# Side-chain replacements in a minibinder against a Meloidogyne Skp1-related protein

The target was a Skp1-related protein from the root-knot nematode Meloidogyne, possibly just one domain of it. The site lay toward the C-terminal end of the sequence, across several helices and their adjoining loops.

Target sequence: MVINKVLLVSNDNEQFEVDRGIIRLSSVLNDIFKDVGMDEPGGSDNTETVPLADVDGVILRKVIEWCERHKDDPPNKNYSEFSSWDDEFLKMDRSTLFEIILAANYLGIDGLMTVVCNKVGDILRGKSVEGIKDLFNMRI

Starting minibinder, 65 residues: MKREVTEEQRNYVAAYVELEGIDEPVEDVLEELTDEEIEEYVELMKAWKGYKLFYLVFKQVVLKQ

Predicted starting complex, target first:
């Protein structure tokens, strides 16, 4: 039997079991999956636990929701072309968008990075330099 | 230390500890810091986080990476 799952643990100890389809979207998780040989049949306990010290459960749930929707996408899909589902998914406050960017960067989820960063880019349109600095808390 | 450190403050100090390569548990570092020092590290790490977010957005939106 090939083990196709990883257990993600948020910084507030919420646990999320993710399958190979989601693992494949994350360069970080995909590398862990390959490095520990989780595709070998007949191994011992084959669930790898991956603690994510910087991602709370609310954010991790949203990341996984996006990945579940997109795990069957073709590998060359252009994520700069938002689907109507992505448009609805991205209707969230700016602090949540930022936390998802950081989580997507940490996990190496390029598609999610593309859609969330482009959404923030849309929010930036027309803002002054000072408005951009305020948005990103860069006044220090 | 068992003073009123919020989860947010702990998380920012933990990020600082990792960034600097401090070889102590974050809880021990927190016990050694005054309230003012904790707030100074939180402010520094918030600014660093903002710079990182701006860079990630800029890279994607402007540089198409």
């Amino acid at each position: 039997m090939v083990i196709n799952k990883v257990l993600l643990v948020s910084n507030d100890n919420e646990q999320f079991e993710v399958d190979r389809g989601i693992i494949r979207l994350s360069s970080v998780l995909n590398d862990i999956f390959k490095d520990v040989g989780m595709d070998e049949p007949g191994g011992s306990d084959n669930t790898e636990t991956v603690p994510l010290a910087d991602v709370d459960g609310v954010i991790l749930r949203k990341v996984i929701e996006w990945c579940e929707r997109h795990k069957d996408d073709p590998p060359n899909k252009n994520y700069s072309e938002f689907s109507s589902w992505d448009d609805e998914f991205l209707k969230m406050d700016r602090s949540t968008l930022f936390e998802i960017i950081l989580a997507a960067n940490y996990l190496g989820i390029d598609g999610l990075m593309t859609v969330v960063c482009n959404k923030v880019g849309d929010i930036l349109r027309g803002k002054s330099v000072e408005g951009i600095k305020d948005l990103f808390n860069m006044r220090i | 230390m068992k003073r009123e450190v919020t989860e947010e403050q702990r998380n920012y100090v933990a990020a600082y500890v990792e960034l600097e390569g401090i070889d102590e548990p974050v809880e021990d570092v927190l016990e050694e810091l005054t309230d003012e020092e904790i707030e100074e590290y939180v402010e520094l790490m918030k600014a660093w986080k903002g710079y990182k977010l701006f860079y990630l957005v800029f890279k994607q939106v402007v540089l198409k990476q």

Nothing here was measured experimentally; all structures and binding effects were computed.

In the starting model, the binder's fourth helix laid Leu53, Phe54, Leu56 and Val57 against a largely hydrophobic target surface that included Phe98, Ile101, Val120 and Phe136. A script chose the replacements, and each candidate was built on and compared with the baseline, meaning the best design up to that point.

## E43Y and K49E

Versus the starting design, E43Y with K49E was predicted to bind far worse. In binder helix 3, Glu43 had no stable target contact, while Lys49 formed a salt bridge with target Glu99 and rested against Leu102. The candidate could not be placed reliably on the target. Putting a negative charge beside Glu99 may have caused repulsion, although the tyrosine's effect could not be separated out.

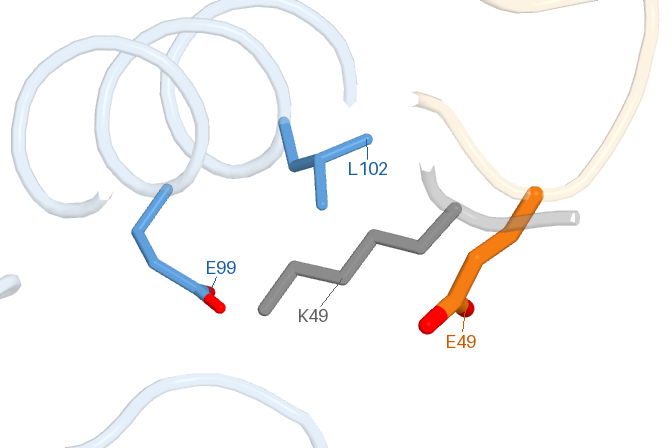
Binder K49E with target Glu99 and Leu102; close-ups show the old side chain in gray, the new one in orange and target residues in blue. The close-ups each come from a single predicted structure, whose polar contacts are dashed; the text counts only contacts that most of the models share.

## E20Q

Introduced into the baseline, E20Q produced a gain in predicted binding. Glu20, in binder helix 1, had made no consistent contact, and glutamine only grazed target Lys133. Glutamine removes a charge and adds a hydrogen-bond donor at nearly the same size, but so faint a contact did not explain the gain. E20Q was carried forward.

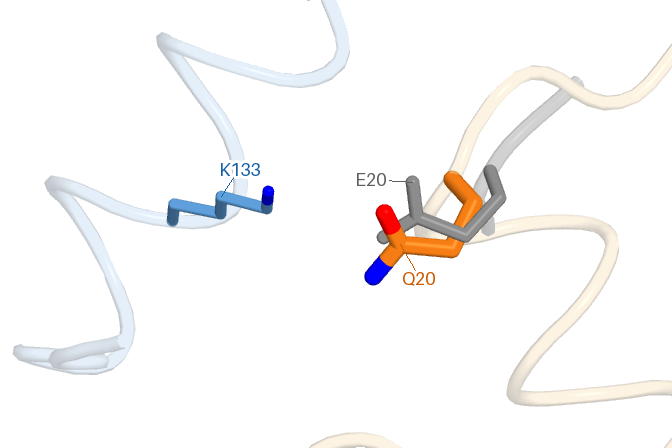
E20Q near target Lys133, with the old binder overlaid on the new pose.

## V42A and Y51H

Together, V42A and Y51H were expected to leave the binder far better able to bind the target. Binder position 42, in helix 3, had no lasting contact before or after, and loop residue 51 lay against target Met138 as either tyrosine or histidine.

The larger change was a shift in the pose. Binder Leu19 moved from target Met138 to Leu124 and gained a backbone hydrogen bond to Arg125, while binder Gln20 hydrogen-bonded to the backbone of target Gly126. Binder Lys49 lost its salt bridge and packing. The smaller side chains may have let helix 1 settle against the target loop, though neither could be credited alone. Both joined the baseline.

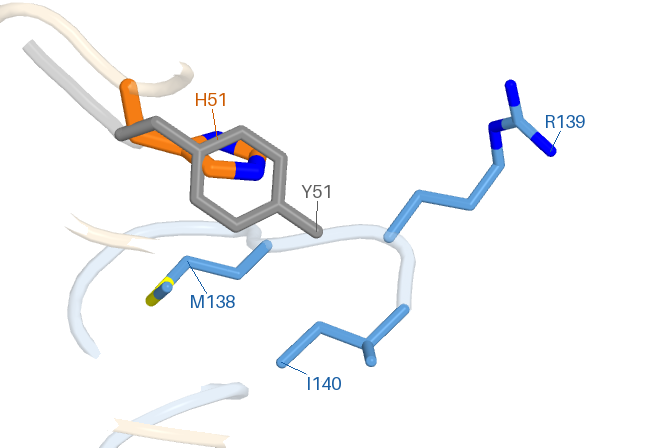
Y51H with target Met138, Arg139 and Ile140.

## K49P and Q60R

K49P with Q60R likely disfavored complex formation, and strongly. In binder helix 4, Arg60 kept glutamine's packing against target Thr114 and Cys117, adding a salt bridge to Asp110 and hydrogen bonds to Thr114 and the Asp110 backbone. Binder Pro49 brushed target residues 136 to 139, whereas the lysine had been free.

However, the pose shifted, and binder Leu19 and Gln20 lost their hold on target Leu124, Arg125 and Gly126. Proline may have distorted the end of helix 3, but its effect was not isolated. The new polar contacts evidently did not make up for the losses.

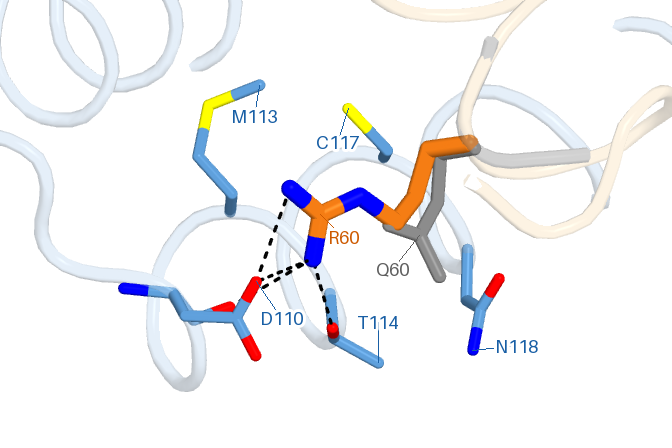
Q60R with target Asp110, Met113, Thr114, Cys117 and Asn118.

## A47S and K52L

Against the baseline, A47S with K52L was computed to bind far worse. Binder Ala47, in helix 3, had sat against target Ile140, and binder Lys52, in helix 4, against target Leu102. No trustworthy pose emerged. Serine may have brought an unsatisfied hydroxyl to a nonpolar contact, or branched leucine may have fitted less well than lysine's flexible chain.

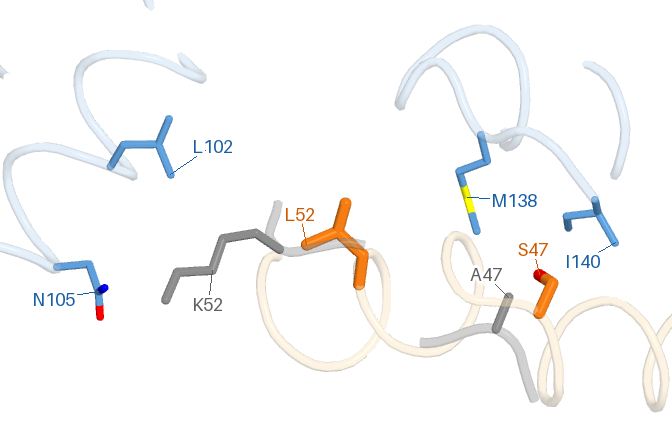
K52L and A47S overlaid on the earlier pose, with target Leu102, Asn105, Met138 and Ile140.

## F54V

F54V produced a large loss in predicted binding. In binder helix 4, valine still reached target Phe136 and Met138, as phenylalanine had, and binder Leu56 and Phe58 gained contacts with target Met113 and Phe136, respectively. The contacts alone therefore did not explain the loss. Valine probably filled the space less fully than the aromatic ring, and it is also less suited to helices.

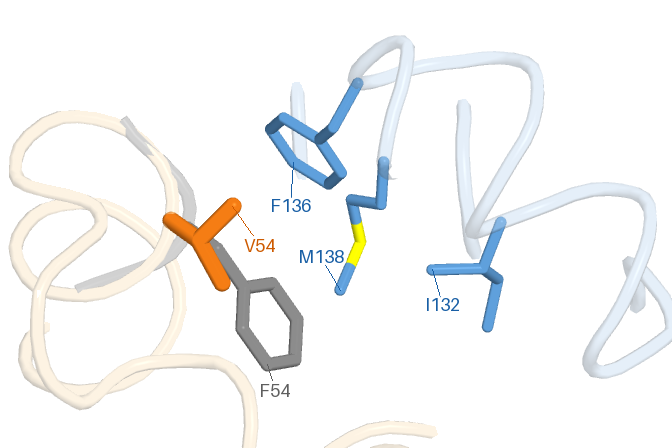
F54V with target Ile132, Phe136 and Met138.

## E43V

The E43V candidate was predicted to be about as able to bind as the baseline. By this stage Glu43, in binder helix 3, leaned on target Ile140, which the shorter valine only skimmed. Greater hydrophobicity may have been offset by shorter reach. Glutamate stayed.

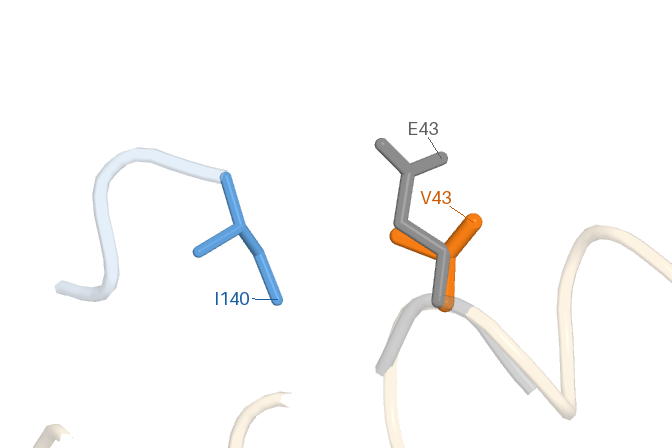
E43V beside target Ile140.

## G21K

G21K likely left complex formation about unchanged. Gly21, in the loop after binder helix 1, had scarcely met target Arg125, whereas lysine lay against it. Any benefit from the extra packing may have been cancelled by bringing positive charges together, and the replacement was not kept.

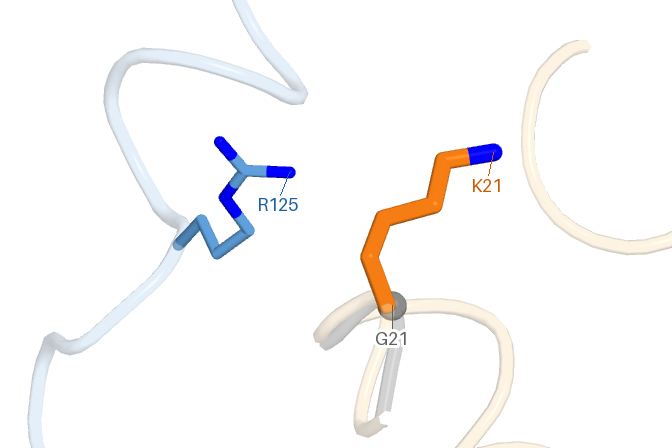
G21K beside target Arg125.

## L44E

Compared with the baseline, L44E bound far worse in the prediction. Leu44, in binder helix 3, had nestled among target Val129, Ile132 and Met138, while glutamate held no stable contact. The hydrogen bonds from binder Leu19 and Gln20 disappeared too. Burying a carboxylate among nonpolar groups is costly, which plausibly loosened this part of the interface.

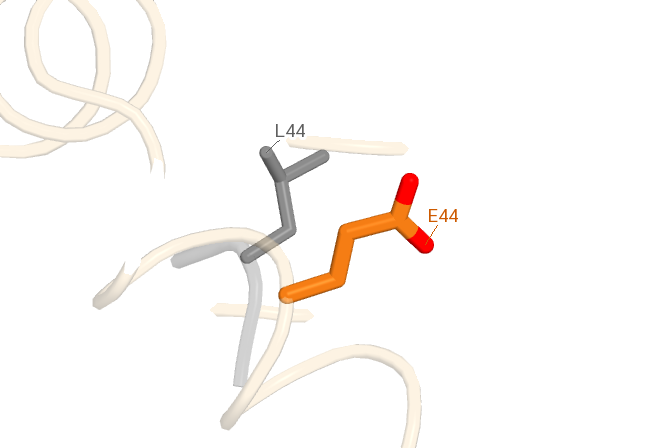
L44E with the old binder overlaid on the new pose and no target residue near enough to draw.

## Q20P and W48E

Added to the baseline, Q20P and W48E produced a large loss in computed binding. Binder Gln20 had been hydrogen-bonding to the backbone of target Gly126 and Lys127, while Trp48, in binder helix 3, had no regular target partner. The candidate had no dependable pose. Proline lacks glutamine's side-chain amide and tends to disrupt helices, making it a reasonable suspect, but the new charge at 48 could also have contributed.

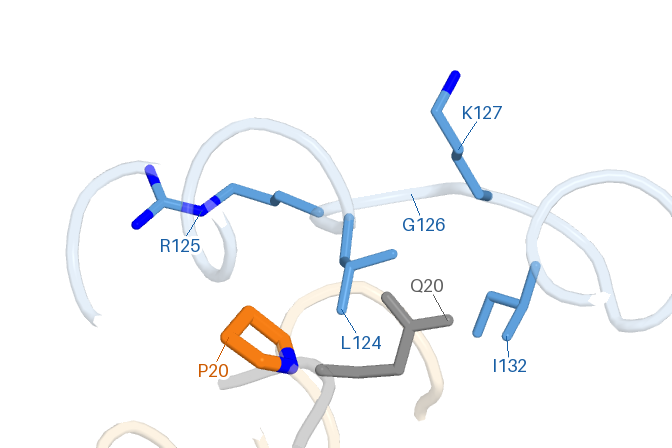
Q20P with target Leu124, Arg125, Gly126, Lys127 and Ile132.

## E40Q

E40Q was expected to leave the binder about equally able to bind. Glu40, in binder helix 3, had rested on target Val129, close to the like charge of target Glu130. Glutamine removed that charge pairing but made only glancing contact with Val129, so the effects may have balanced. The baseline was unchanged.

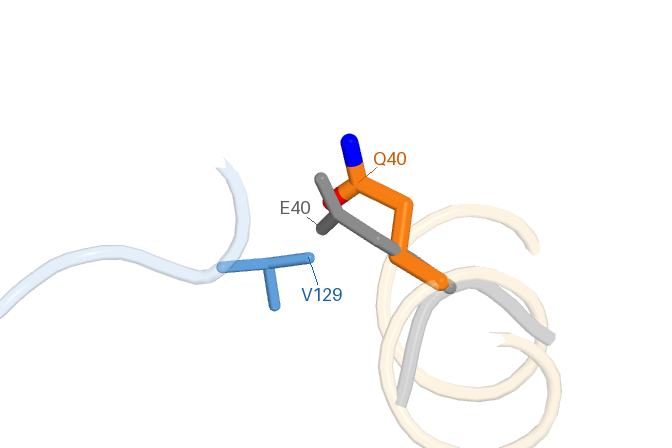
E40Q beside target Val129.

## A15L

A15L likely disfavored complex formation by a wide margin. Ala15, in binder helix 1, had no persistent target contact, and the candidate could not be positioned with confidence, so the contacts offered no explanation. One possibility was that the bulkier leucine disturbed packing between the binder's own helices.

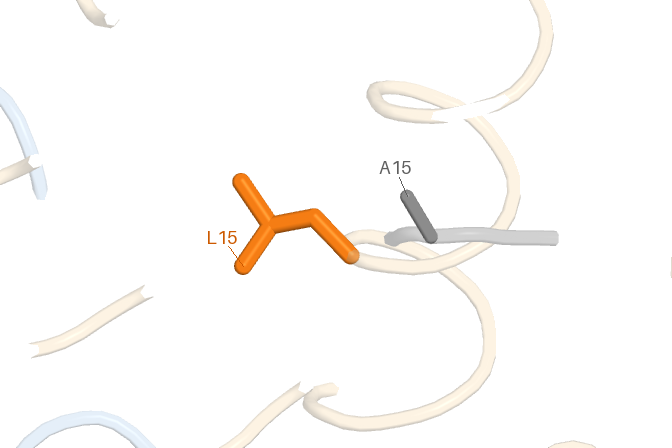
A15L, with no target residue close enough to show.

## W48M

Versus the baseline, W48M was predicted to bind better. Tryptophan at this helix 3 position had not engaged the target steadily. Methionine lightly touched target Met138, and binder Phe54 regained a contact with target Ile132 that it had made in the starting design. A smaller, flexible side chain may have allowed the neighboring hydrophobic groups to fit more closely. W48M was carried forward.

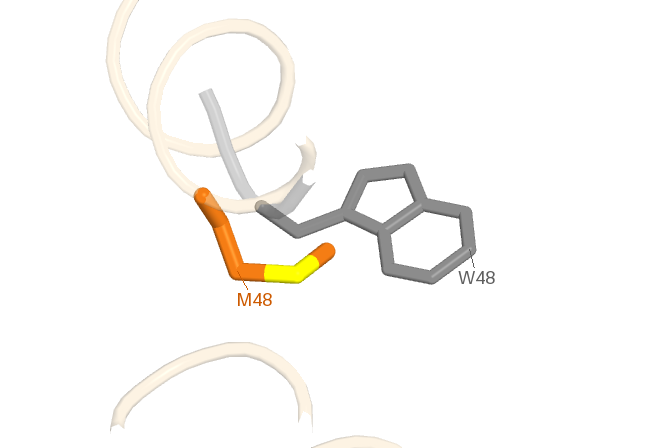
W48M, with no target residue within drawing range.

## L19F and L44R

Introduced together, L19F and L44R produced a large drop in predicted binding. Binder Leu19 had packed against target Leu124, and binder Leu44 against target Val129, Ile132 and Met138. No reliable complex was obtained. As with L44E, a charge in that hydrophobic patch was a plausible cause, though the larger ring at 19 may also have fitted poorly.

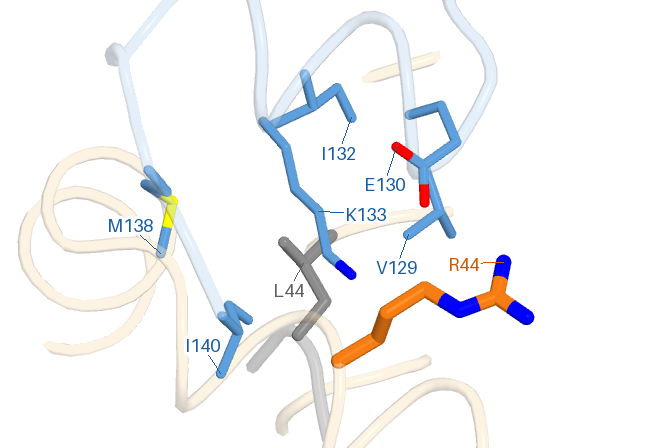
L44R overlaid on the earlier pose, with target Val129, Glu130, Ile132, Lys133, Met138 and Ile140.

## Y16F and L19R

The candidate with Y16F and L19R was modelled as far less able to bind. In binder helix 1, Tyr16 had grazed target Lys127, Val129 and Ile132, while Leu19 had engaged target Leu124 and Arg125. The new pose was too uncertain to interpret. Arginine would put a positive charge at a nonpolar contact next to target Arg125, but loss of the tyrosine hydroxyl was not tested separately.

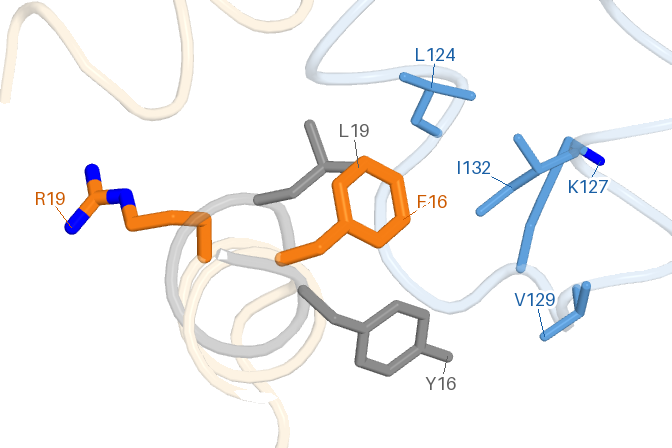
Y16F and L19R with target Leu124, Lys127, Val129 and Ile132.

## F54D

F54D likely worked strongly against complex formation. The ring of binder Phe54 had lain among target Ile132, Phe136 and Met138, and the aspartate candidate found no convincing pose. Taken with F54V, this suggested a need for hydrophobic bulk, with buried charge probably an additional penalty.

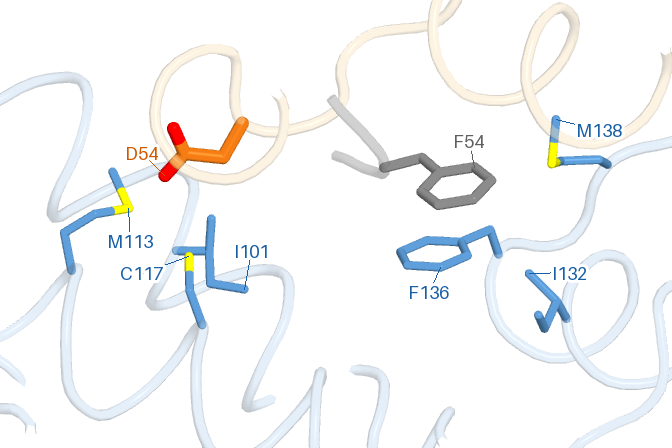
F54D overlaid on the earlier pose, with target residues including Ile132, Phe136 and Met138.

## E40D and L53F

Relative to the baseline, E40D with L53F was computed to bind far worse. The binder's shorter Asp40 lost contact with target Val129. In binder helix 4, Phe53 retained leucine's contacts with target Phe98, Ile101 and Leu102 but lost Phe136, and binder Phe54 came away from target Ile132. The ring may have been too bulky for the leucine's space, although E40D could have shared the blame.

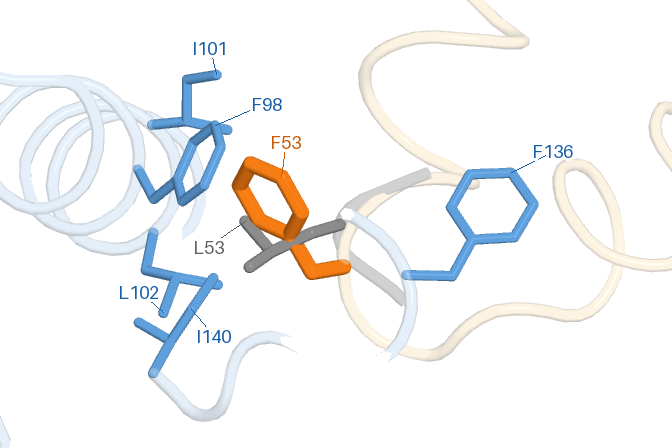
L53F with target Phe98, Ile101, Leu102, Phe136 and Ile140.

## L19I

Placed in the baseline, L19I produced a large loss in predicted binding. Isoleucine in binder helix 1 still met target Leu124, but the backbone hydrogen bond to Arg125 was gone. Packing elsewhere rearranged: binder Leu44 traded target Met138 for Lys133, binder Met48 settled on target Phe136 and Met138, and binder Phe54 lost target Ile132. Moving the side-chain branch closer to the backbone may have upset a fit that depended on leucine's shape.

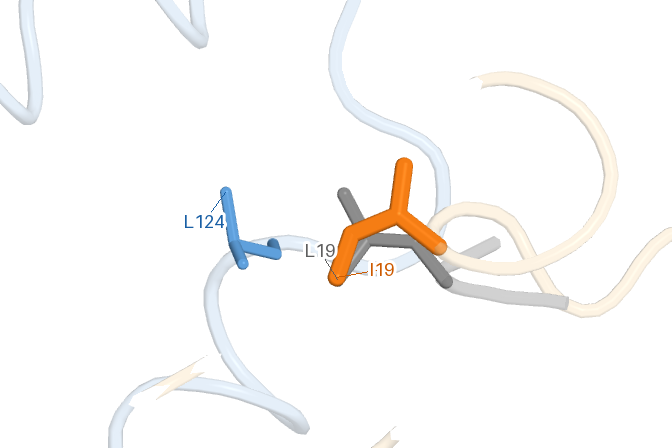
L19I beside target Leu124.

## The final design and what the target wants

The best design carried E20Q, V42A, W48M and Y51H. It was predicted to bind far better than the start, with a confidently modelled interface.

Final sequence: MKREVTEEQRNYVAAYVELQGIDEPVEDVLEELTDEEIEEYAELMKAMKGHKLFYLVFKQVVLKQ

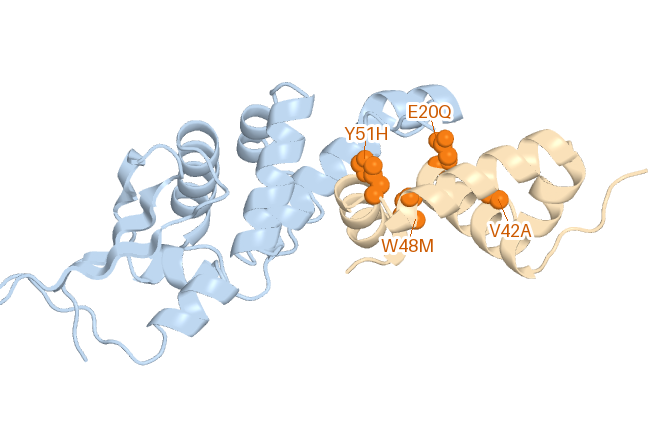
The whole final complex, with the target in pale blue, the binder in pale orange and side chains that differ from the start as orange spheres.

The predictions favored a closely fitted hydrophobic core: binder Leu53 against target Phe98, Ile101, Leu102 and Phe136, a large aromatic at binder position 54 against target Ile132, Phe136 and Met138, and nonpolar binder Leu44 against target Val129, Ile132 and Met138. Binder Leu56 and Val57 extended this surface but were never varied.

Around that core, they favored leucine at binder position 19 and glutamine at 20, engaging the target from Leu124 to Lys127. Methionine was preferred to tryptophan at 48, and Ala42 and His51 were favored as a pair, with the histidine ultimately hydrogen-bonding to the backbone of target Phe136. Binder positions 21, 40 and 43 tolerated lysine, glutamine and valine, respectively, without clear benefit.

The predictions argued against acidic residues at binder positions 44 and 54, a smaller side chain at 54, beta-branching at 19 and added bulk at 15. Paired replacements also cast doubt on arginine at 19 or 44, proline at 20 or 49, and a ring at 53. Added contacts elsewhere did not rescue candidates that lost helix 1's hydrogen bonding to the target loop.